Mutating a nanobody against a Planctomycetota coiled coil protein

The target was a coiled coil domain-containing protein from Planctomycetota, possibly a single domain of it, and the binder was a nanobody of 117 residues.

Target sequence: MSTRKSELLAALIHDLKQERDELKLKVHLGKMELQQEWQALEDKLDTLNRRYDPLKDAVEETAEDVWDSLKLVGGEISEGFERIRKSL

Starting nanobody sequence: EVQLVESGGGLVQPGGSLRLSCVGSGRGFNDYSLGWYRQAPGQEPEFLARILGTGSTSYADSVKGRFTISRDLAKSTVYLQMDYLKPEDTAVYYCNAFHRKLLEDAWGQGTQVTVSS

Modelled complex:
Amino acid sequence: MSTRKSELLAALIHDLKQERDELKLKVHLGKMELQQEWQALEDKLDTLNRRYDPLKDAVEETAEDVWDSLKLVGGEISEGFERIRKSL
Amino acid sequence: EVQLVESGGGLVQPGGSLRLSCVGSGRGFNDYSLGWYRQAPGQEPEFLARILGTGSTSYADSVKGRFTISRDLAKSTVYLQMDYLKPEDTAVYYCNAFHRKLLEDAWGQGTQVTVSS
């Protein structure tokens, strides 16, 4: 992954972590079904962050399909948080 | 793409206040996460504050309670109100805009803040 792509992925993860922290309290006070969906999204974000960590310092450009995969997961999490926000 | 211009920096005495402004052009700030960072010479950039497209705010512990981020979407402007300034706050301050769906960002050129007696 290029330095530019790595920086953009880091920014995405940072935004998602902030939204996670904001929503965590609100979901804790909500319905059990919402809490279950929340847990799945939190696990996805943790996985995304773990996959990103070794790539941030890579010297060689990461394959495009790896970048596309990580971007797609980030998008799924973002849409999931949007659904949770609308259900509160 | 959005282009950012910071203003409002300058020299201020310890305990003083400043308000930084960052004006965007080319594209409105709707759906952008907006943030402030600073960098002192020889140091890595430090995150200070961020406001999400939803309006949610977050602050670094080092500035919580002293700095306030806000925005005016109609003017495409993000602000950083800095109170109780200390010499340690001396740095170049940068604003940042990030669109997480388009995966695009922009950085301003920076504005110098110097806190000295």

Residues are numbered sequentially along each chain, not by an antibody scheme. All structures and binding outcomes here are computer predictions, not measurements.

The starting nanobody lay against a helical face of the target. Its CDR1 and CDR2 loops met target Asp15 through Ser33 and Arg50, and CDR2 continued along target Gln18, Glu19 and Glu22. In CDR3, Phe98 and Leu103 rested on a hydrophobic patch around target Leu12, while Arg100 paired with target Glu19.

The first mutant changed Thr54 to Trp in CDR2, where the threonine lay against target Arg85. After this mutation, the binder was predicted to bind tighter. The tryptophan kept that contact, covered target Glu19 and hydrogen bonded to Glu22. Its broad ring probably suited these long side chains, offering both a flat surface and a hydrogen bond donor. Trp54 was carried forward.

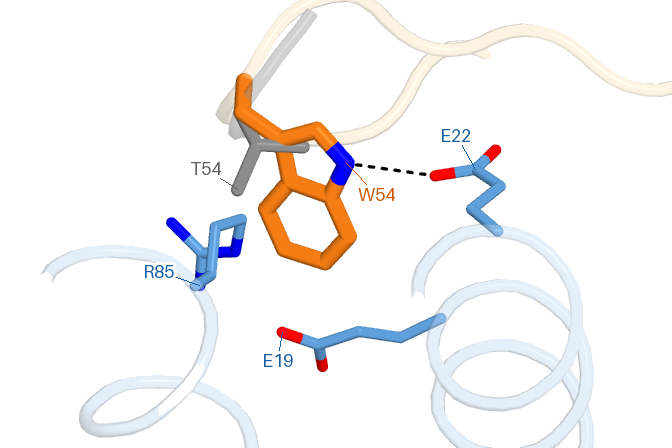
Thr54 to Trp beside target Glu19, Glu22 and Arg85, with the old side chain gray, the new one orange and target residues blue. Each close-up shows one of several predicted models, with close polar atoms joined by dashes; the text counts only contacts that most of the models share.

Phe98 to Arg replaced a CDR3 ring that sat on target Leu8, Ala11 and Leu12. With this applied, predicted binding went down sharply, and no reliable bound arrangement emerged. A charge was probably hard to bury on so nonpolar a patch.

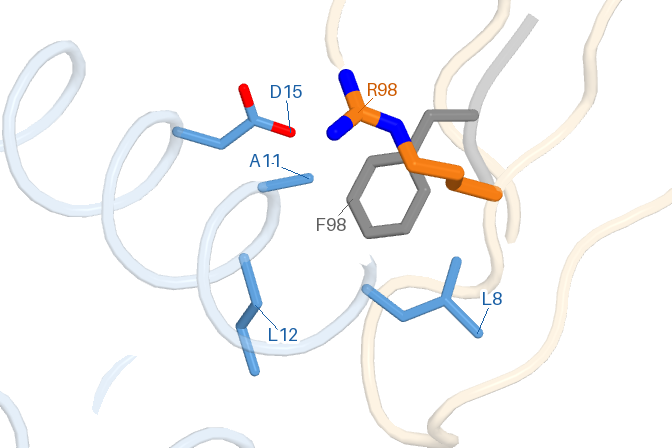
Phe98 to Arg, with target Leu8, Ala11, Leu12 and Asp15.

Trp54 to Ser removed the ring spanning target Glu19, Glu22 and Arg85. When evaluated, it hurt predicted binding. Serine only grazed Glu22 and Arg85, and was presumably too small to cover the site.

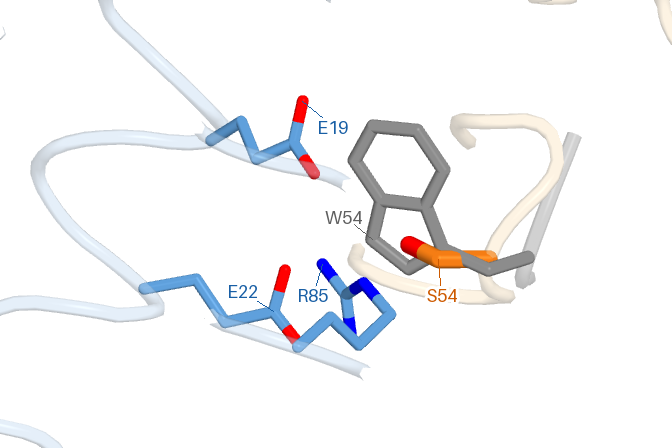
Trp54 to Ser, with target Glu19, Glu22 and Arg85.

Consider Ser33 to His, at the CDR1 residue that hydrogen bonded to target Asp15. It greatly worsened predicted binding and left the nanobody's placement uncertain. A ring may not have fitted where the small hydroxyl did.

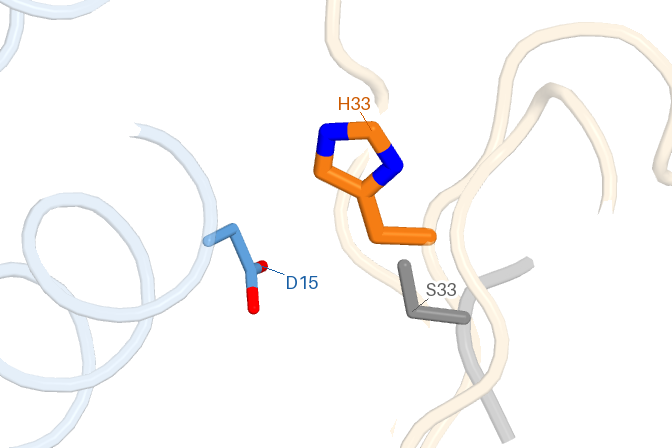
Ser33 to His, with target Asp15.

Another mutant combined Asn30 to Ser, at a CDR1 position with no consistent target contact, with Trp54 to Ser, beside target Glu19, Glu22 and Arg85. Once both were made, the binder was expected to grip more loosely than the best design so far. Ser30 made no lasting contact either, and Ser54 offered only a hydrogen bond to Glu22. The result resembled that of Ser54 alone, suggesting that the missing ring was responsible.

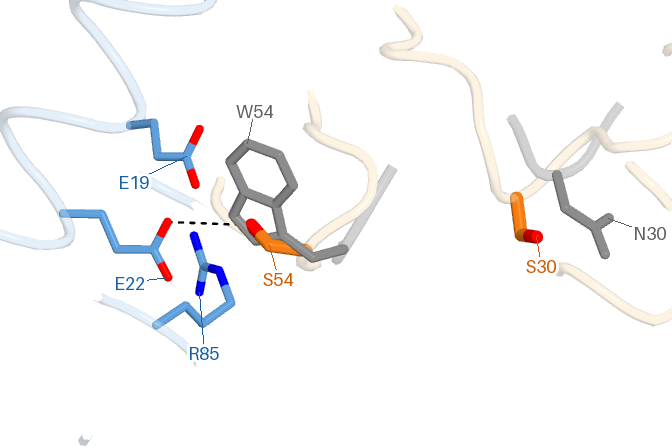
Trp54 to Ser and Asn30 to Ser, with target Glu19, Glu22 and Arg85.

Ser58 to Gly removed a CDR2 hydroxyl that hydrogen bonded to target Gln18. Compared with the best design so far, this mutant showed about the same predicted affinity. Glycine hardly reached Gln18, so the bond apparently contributed little. Ser58 stayed.

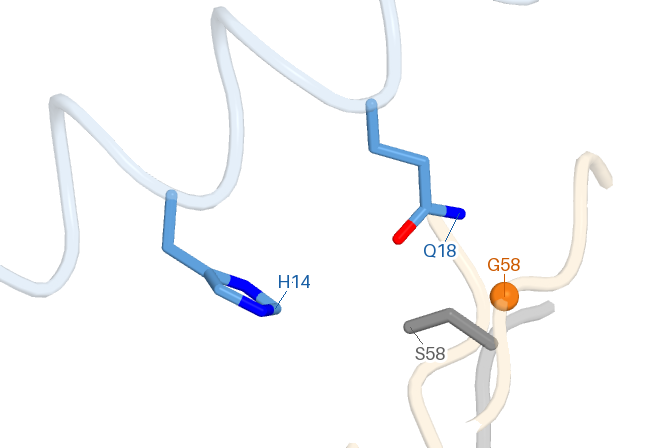
Ser58 to Gly, with target His14 and Gln18.

Asp105 to Asn neutralized a CDR3 residue that formed a salt bridge with target Arg4 and leaned on Leu8. After this mutation, the binder was predicted to bind tighter. Asparagine merely brushed target Glu7, Leu8 and Ala11. Elsewhere, the binder's Arg50, Leu52 and Trp54 gained packing, though Arg50 lost its salt bridge to target Asp15. The contacts gave no clear explanation, but removing a negative charge near target Glu7 may have helped. Asn105 was kept.

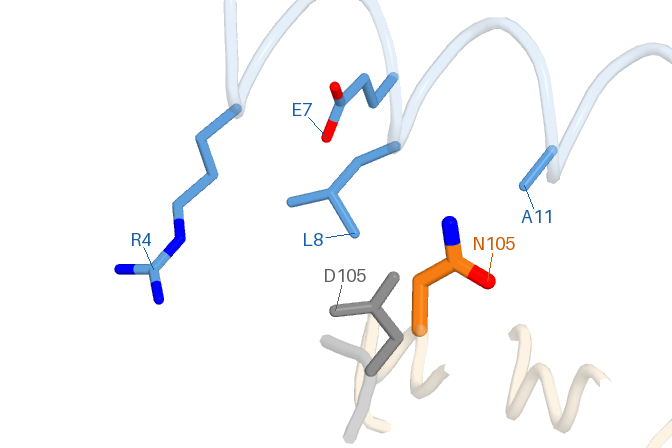
Asp105 to Asn, with target Arg4, Glu7, Leu8 and Ala11.

Ser56 to His altered a CDR2 residue that had a backbone hydrogen bond to target Gln18 and both bonded to and lay against Glu22. With histidine there, predicted binding went up. It kept the backbone bond and the packing, and exchanged the bond to Glu22 for a second one to Gln18. A larger polar side chain probably fitted this polar stretch more closely. His56 was adopted.

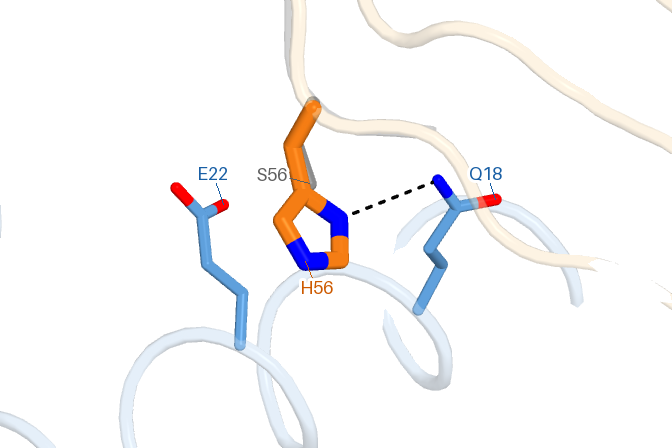
Ser56 to His, with target Gln18 and Glu22.

Leu103 to Met and Asn105 to Met were made together in CDR3. The leucine had been in only slight contact with target Leu8 and Lys71, and the asparagine with Glu7, Leu8 and Ala11. On evaluation, the pair helped predicted binding. Met103 settled against Leu8, Leu12 and Lys71, and Met105 against Glu7. Long, flexible nonpolar chains plausibly closed gaps at this edge, although neither mutation was tested alone. Both were carried forward.

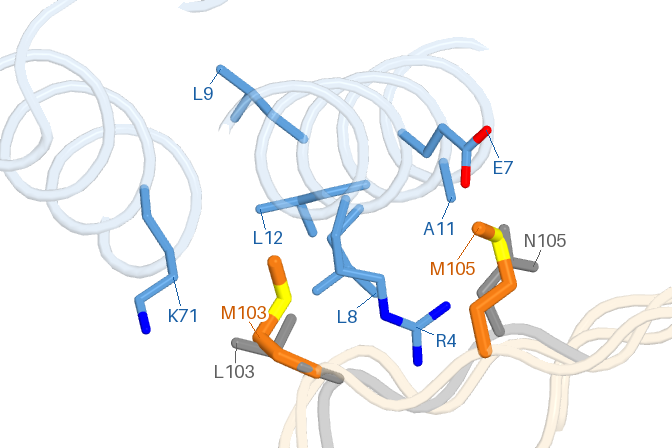
Leu103 to Met and Asn105 to Met, with target Arg4, Glu7, Leu8, Leu9, Ala11, Leu12 and Lys71.

Now consider Phe98 to Ile, where the ring covered target Ala11, Leu12 and Asp15. This worsened predicted binding by a large margin. Of those three, isoleucine retained only Ala11, and the binder's His56 lost both bonds to target Gln18. Being hydrophobic was apparently not enough without the ring's reach and shape.

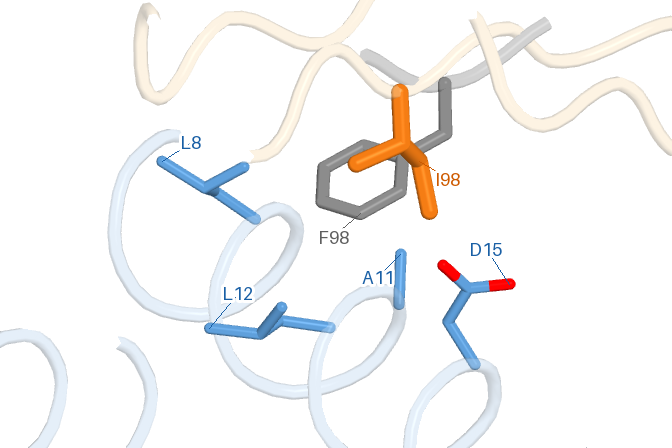
Phe98 to Ile, with target Leu8, Ala11, Leu12 and Asp15.

Leu52 to Trp enlarged a CDR2 residue nestled against target Asp15, Gln18 and Glu19. Once it was made, the modelled grip was looser than that of the best design so far. Trp52 hydrogen bonded to Asp15 and touched Gln18, Glu19 and Glu22, but the binder's Trp54 lost its hold on Glu22, and His56 lost its backbone bond to Gln18. The new ring probably crowded its neighbors.

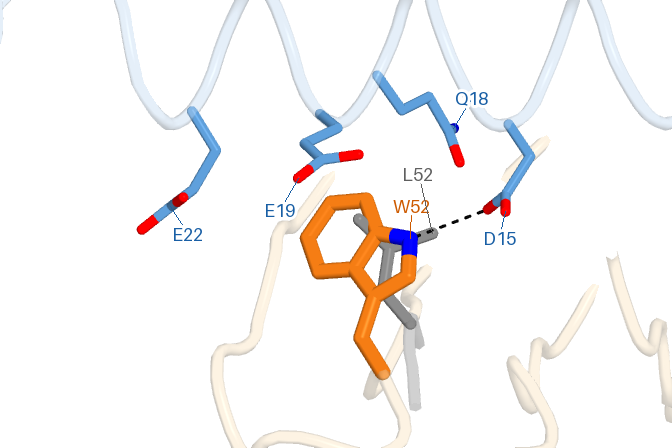
Leu52 to Trp, with target Asp15, Gln18, Glu19 and Glu22.

Ser58 to Phe was paired with Arg100 to Asn. The serine rested on target Gln18, while the arginine formed salt bridges with Asp15 and Glu19 and a hydrogen bond with Ser78. Against the best design so far, this mutant showed a large loss of predicted affinity and had no dependable position on the target. Losing the positive charge was a plausible cause, but the added bulk at 58 could not be excluded.

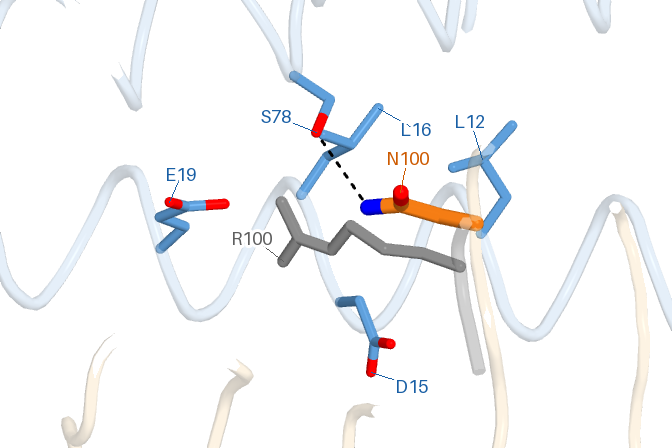
Arg100 to Asn, with target Leu12, Asp15, Leu16, Glu19 and Ser78.

Trp54 to Leu replaced the ring that lay on target Glu19, Glu22 and Arg85 and bonded to Glu22. After this mutation, the binder was predicted to bind much more loosely. Leucine touched only Arg85, probably because it was too compact to span the site, and its side chain could not hydrogen bond.

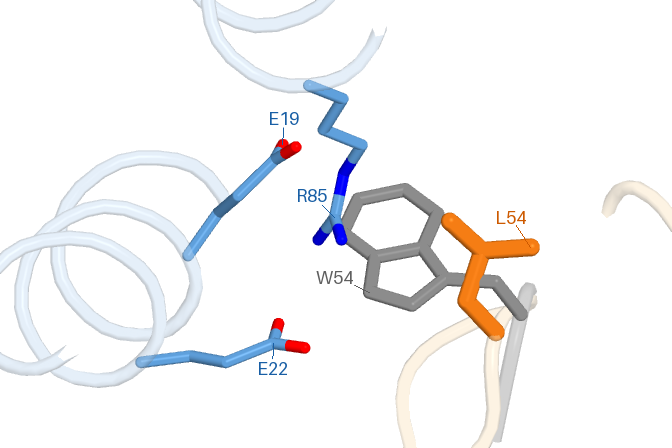
Trp54 to Leu, with target Glu19, Glu22 and Arg85.

Trp54 to Gly and Arg100 to Gly removed two side chains, one meeting target Glu19, Glu22 and Arg85, the other Asp15, Glu19 and Ser78. With both applied, predicted binding fell steeply. Gly54 made no stable contact, Gly100 only skimmed target Leu12, and the binder's Lys101 lost its salt bridge to target Glu82. Both removals probably cost something, though their shares could not be separated.

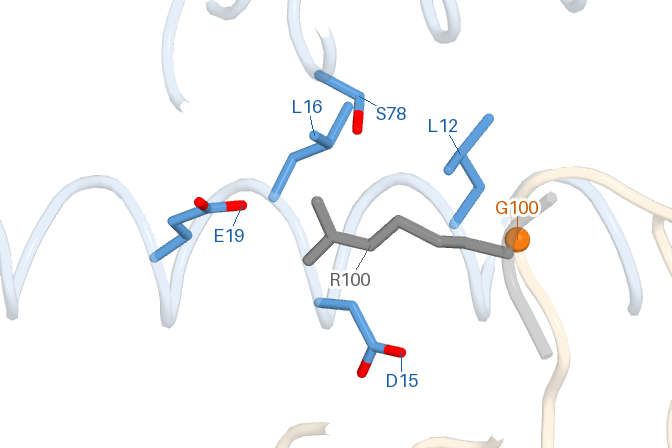
Arg100 to Gly, with target Leu12, Asp15, Leu16, Glu19 and Ser78.

Arg50 to Lys and Thr57 to Val were evaluated together in CDR2. The arginine paired with target Asp15 and bonded to Gln18, which the threonine scarcely reached. The combination neither helped nor hurt predicted binding. Lys50 preserved the salt bridge and engaged target His14 instead of Gln18, while Val57 remained peripheral. Retaining the charge was probably sufficient. Neither mutation was kept.

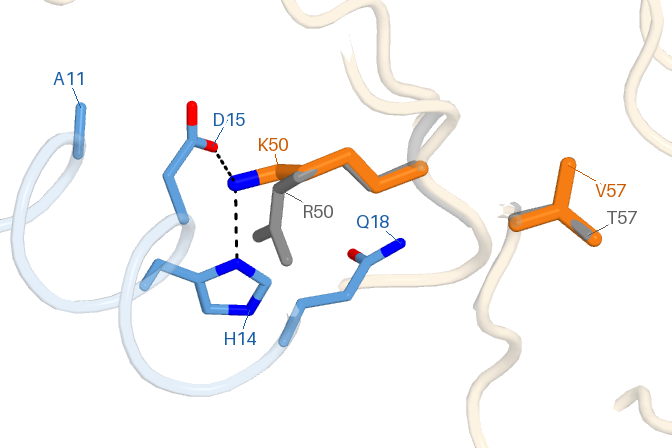
Arg50 to Lys and Thr57 to Val, with target Ala11, His14, Asp15 and Gln18.

Consider next Trp54 to Thr, which returned the starting residue to the site between target Glu19, Glu22 and Arg85. It markedly worsened predicted binding. Threonine bonded to Glu22 and touched Arg85, but no longer lay against either glutamate. This suggested that tryptophan's broad surface mattered more than the hydrogen bond alone.

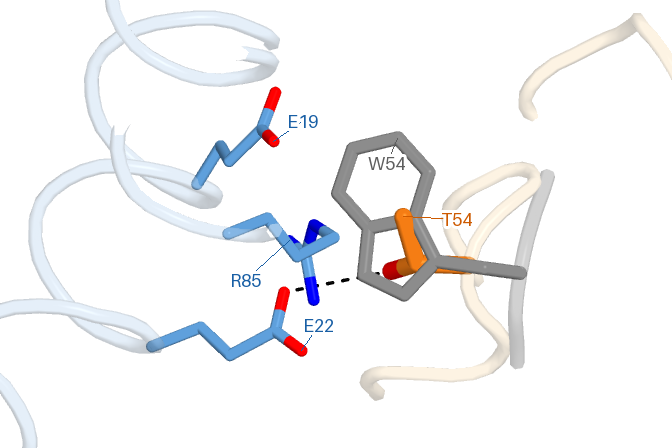
Trp54 to Thr, with target Glu19, Glu22 and Arg85.

Trp54 to Thr, at that same site, was also combined with Met105 to Glu, where the methionine lay on target Glu7. Once both were made, the expected grip was far looser than that of the best design so far, and no convincing complex was obtained. Glu105 may have repelled Glu7, but Thr54 alone had already caused a large predicted loss, so the glutamate's effect remained unknown.

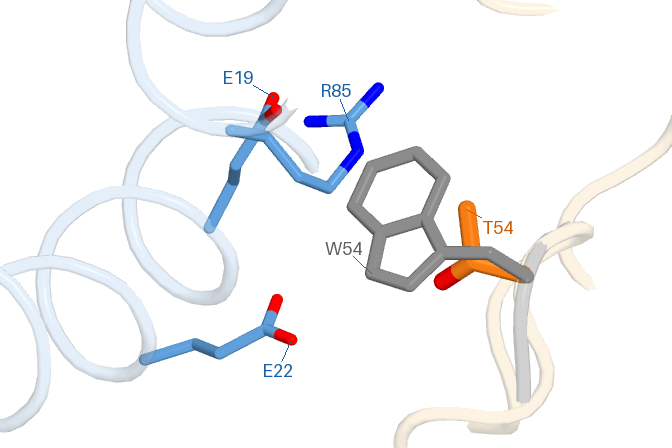
Trp54 to Thr, with the mutant laid onto the earlier design's pose beside target Glu19, Glu22 and Arg85.

The best design overall carried Thr54 to Trp, Ser56 to His, Leu103 to Met and Asp105 to Met, the last by way of asparagine. It was predicted to bind far better than the start, with a confidently modelled interface.

Final nanobody sequence: EVQLVESGGGLVQPGGSLRLSCVGSGRGFNDYSLGWYRQAPGQEPEFLARILGWGHTSYADSVKGRFTISRDLAKSTVYLQMDYLKPEDTAVYYCNAFHRKLMEMAWGQGTQVTVSS

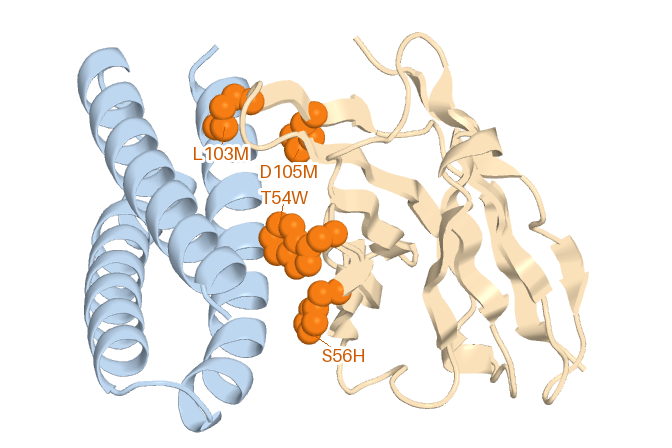
The whole final complex, with the target pale blue, the binder pale orange and the side chains that differ from the start as orange spheres.

Against this target, the predictions favored two aromatic anchors on the binder: Phe98 on the patch around target Ala11 and Leu12, and Trp54 across target Glu19, Glu22 and Arg85. Around target Asp15, they favored a small Ser33, a medium-sized Leu52 and a positive residue at 50. Arg100 also appeared to suit this acidic area, though it was never changed alone. His56 suited target Gln18, and methionines at 103 and 105, taken together, suited the edge around target Glu7 and Leu8, while position 58 tolerated losing its side chain. The predictions argued against smaller residues at 54, a charged or smaller residue at 98, added bulk at 33 or 52 and, more tentatively, a negative charge at 105.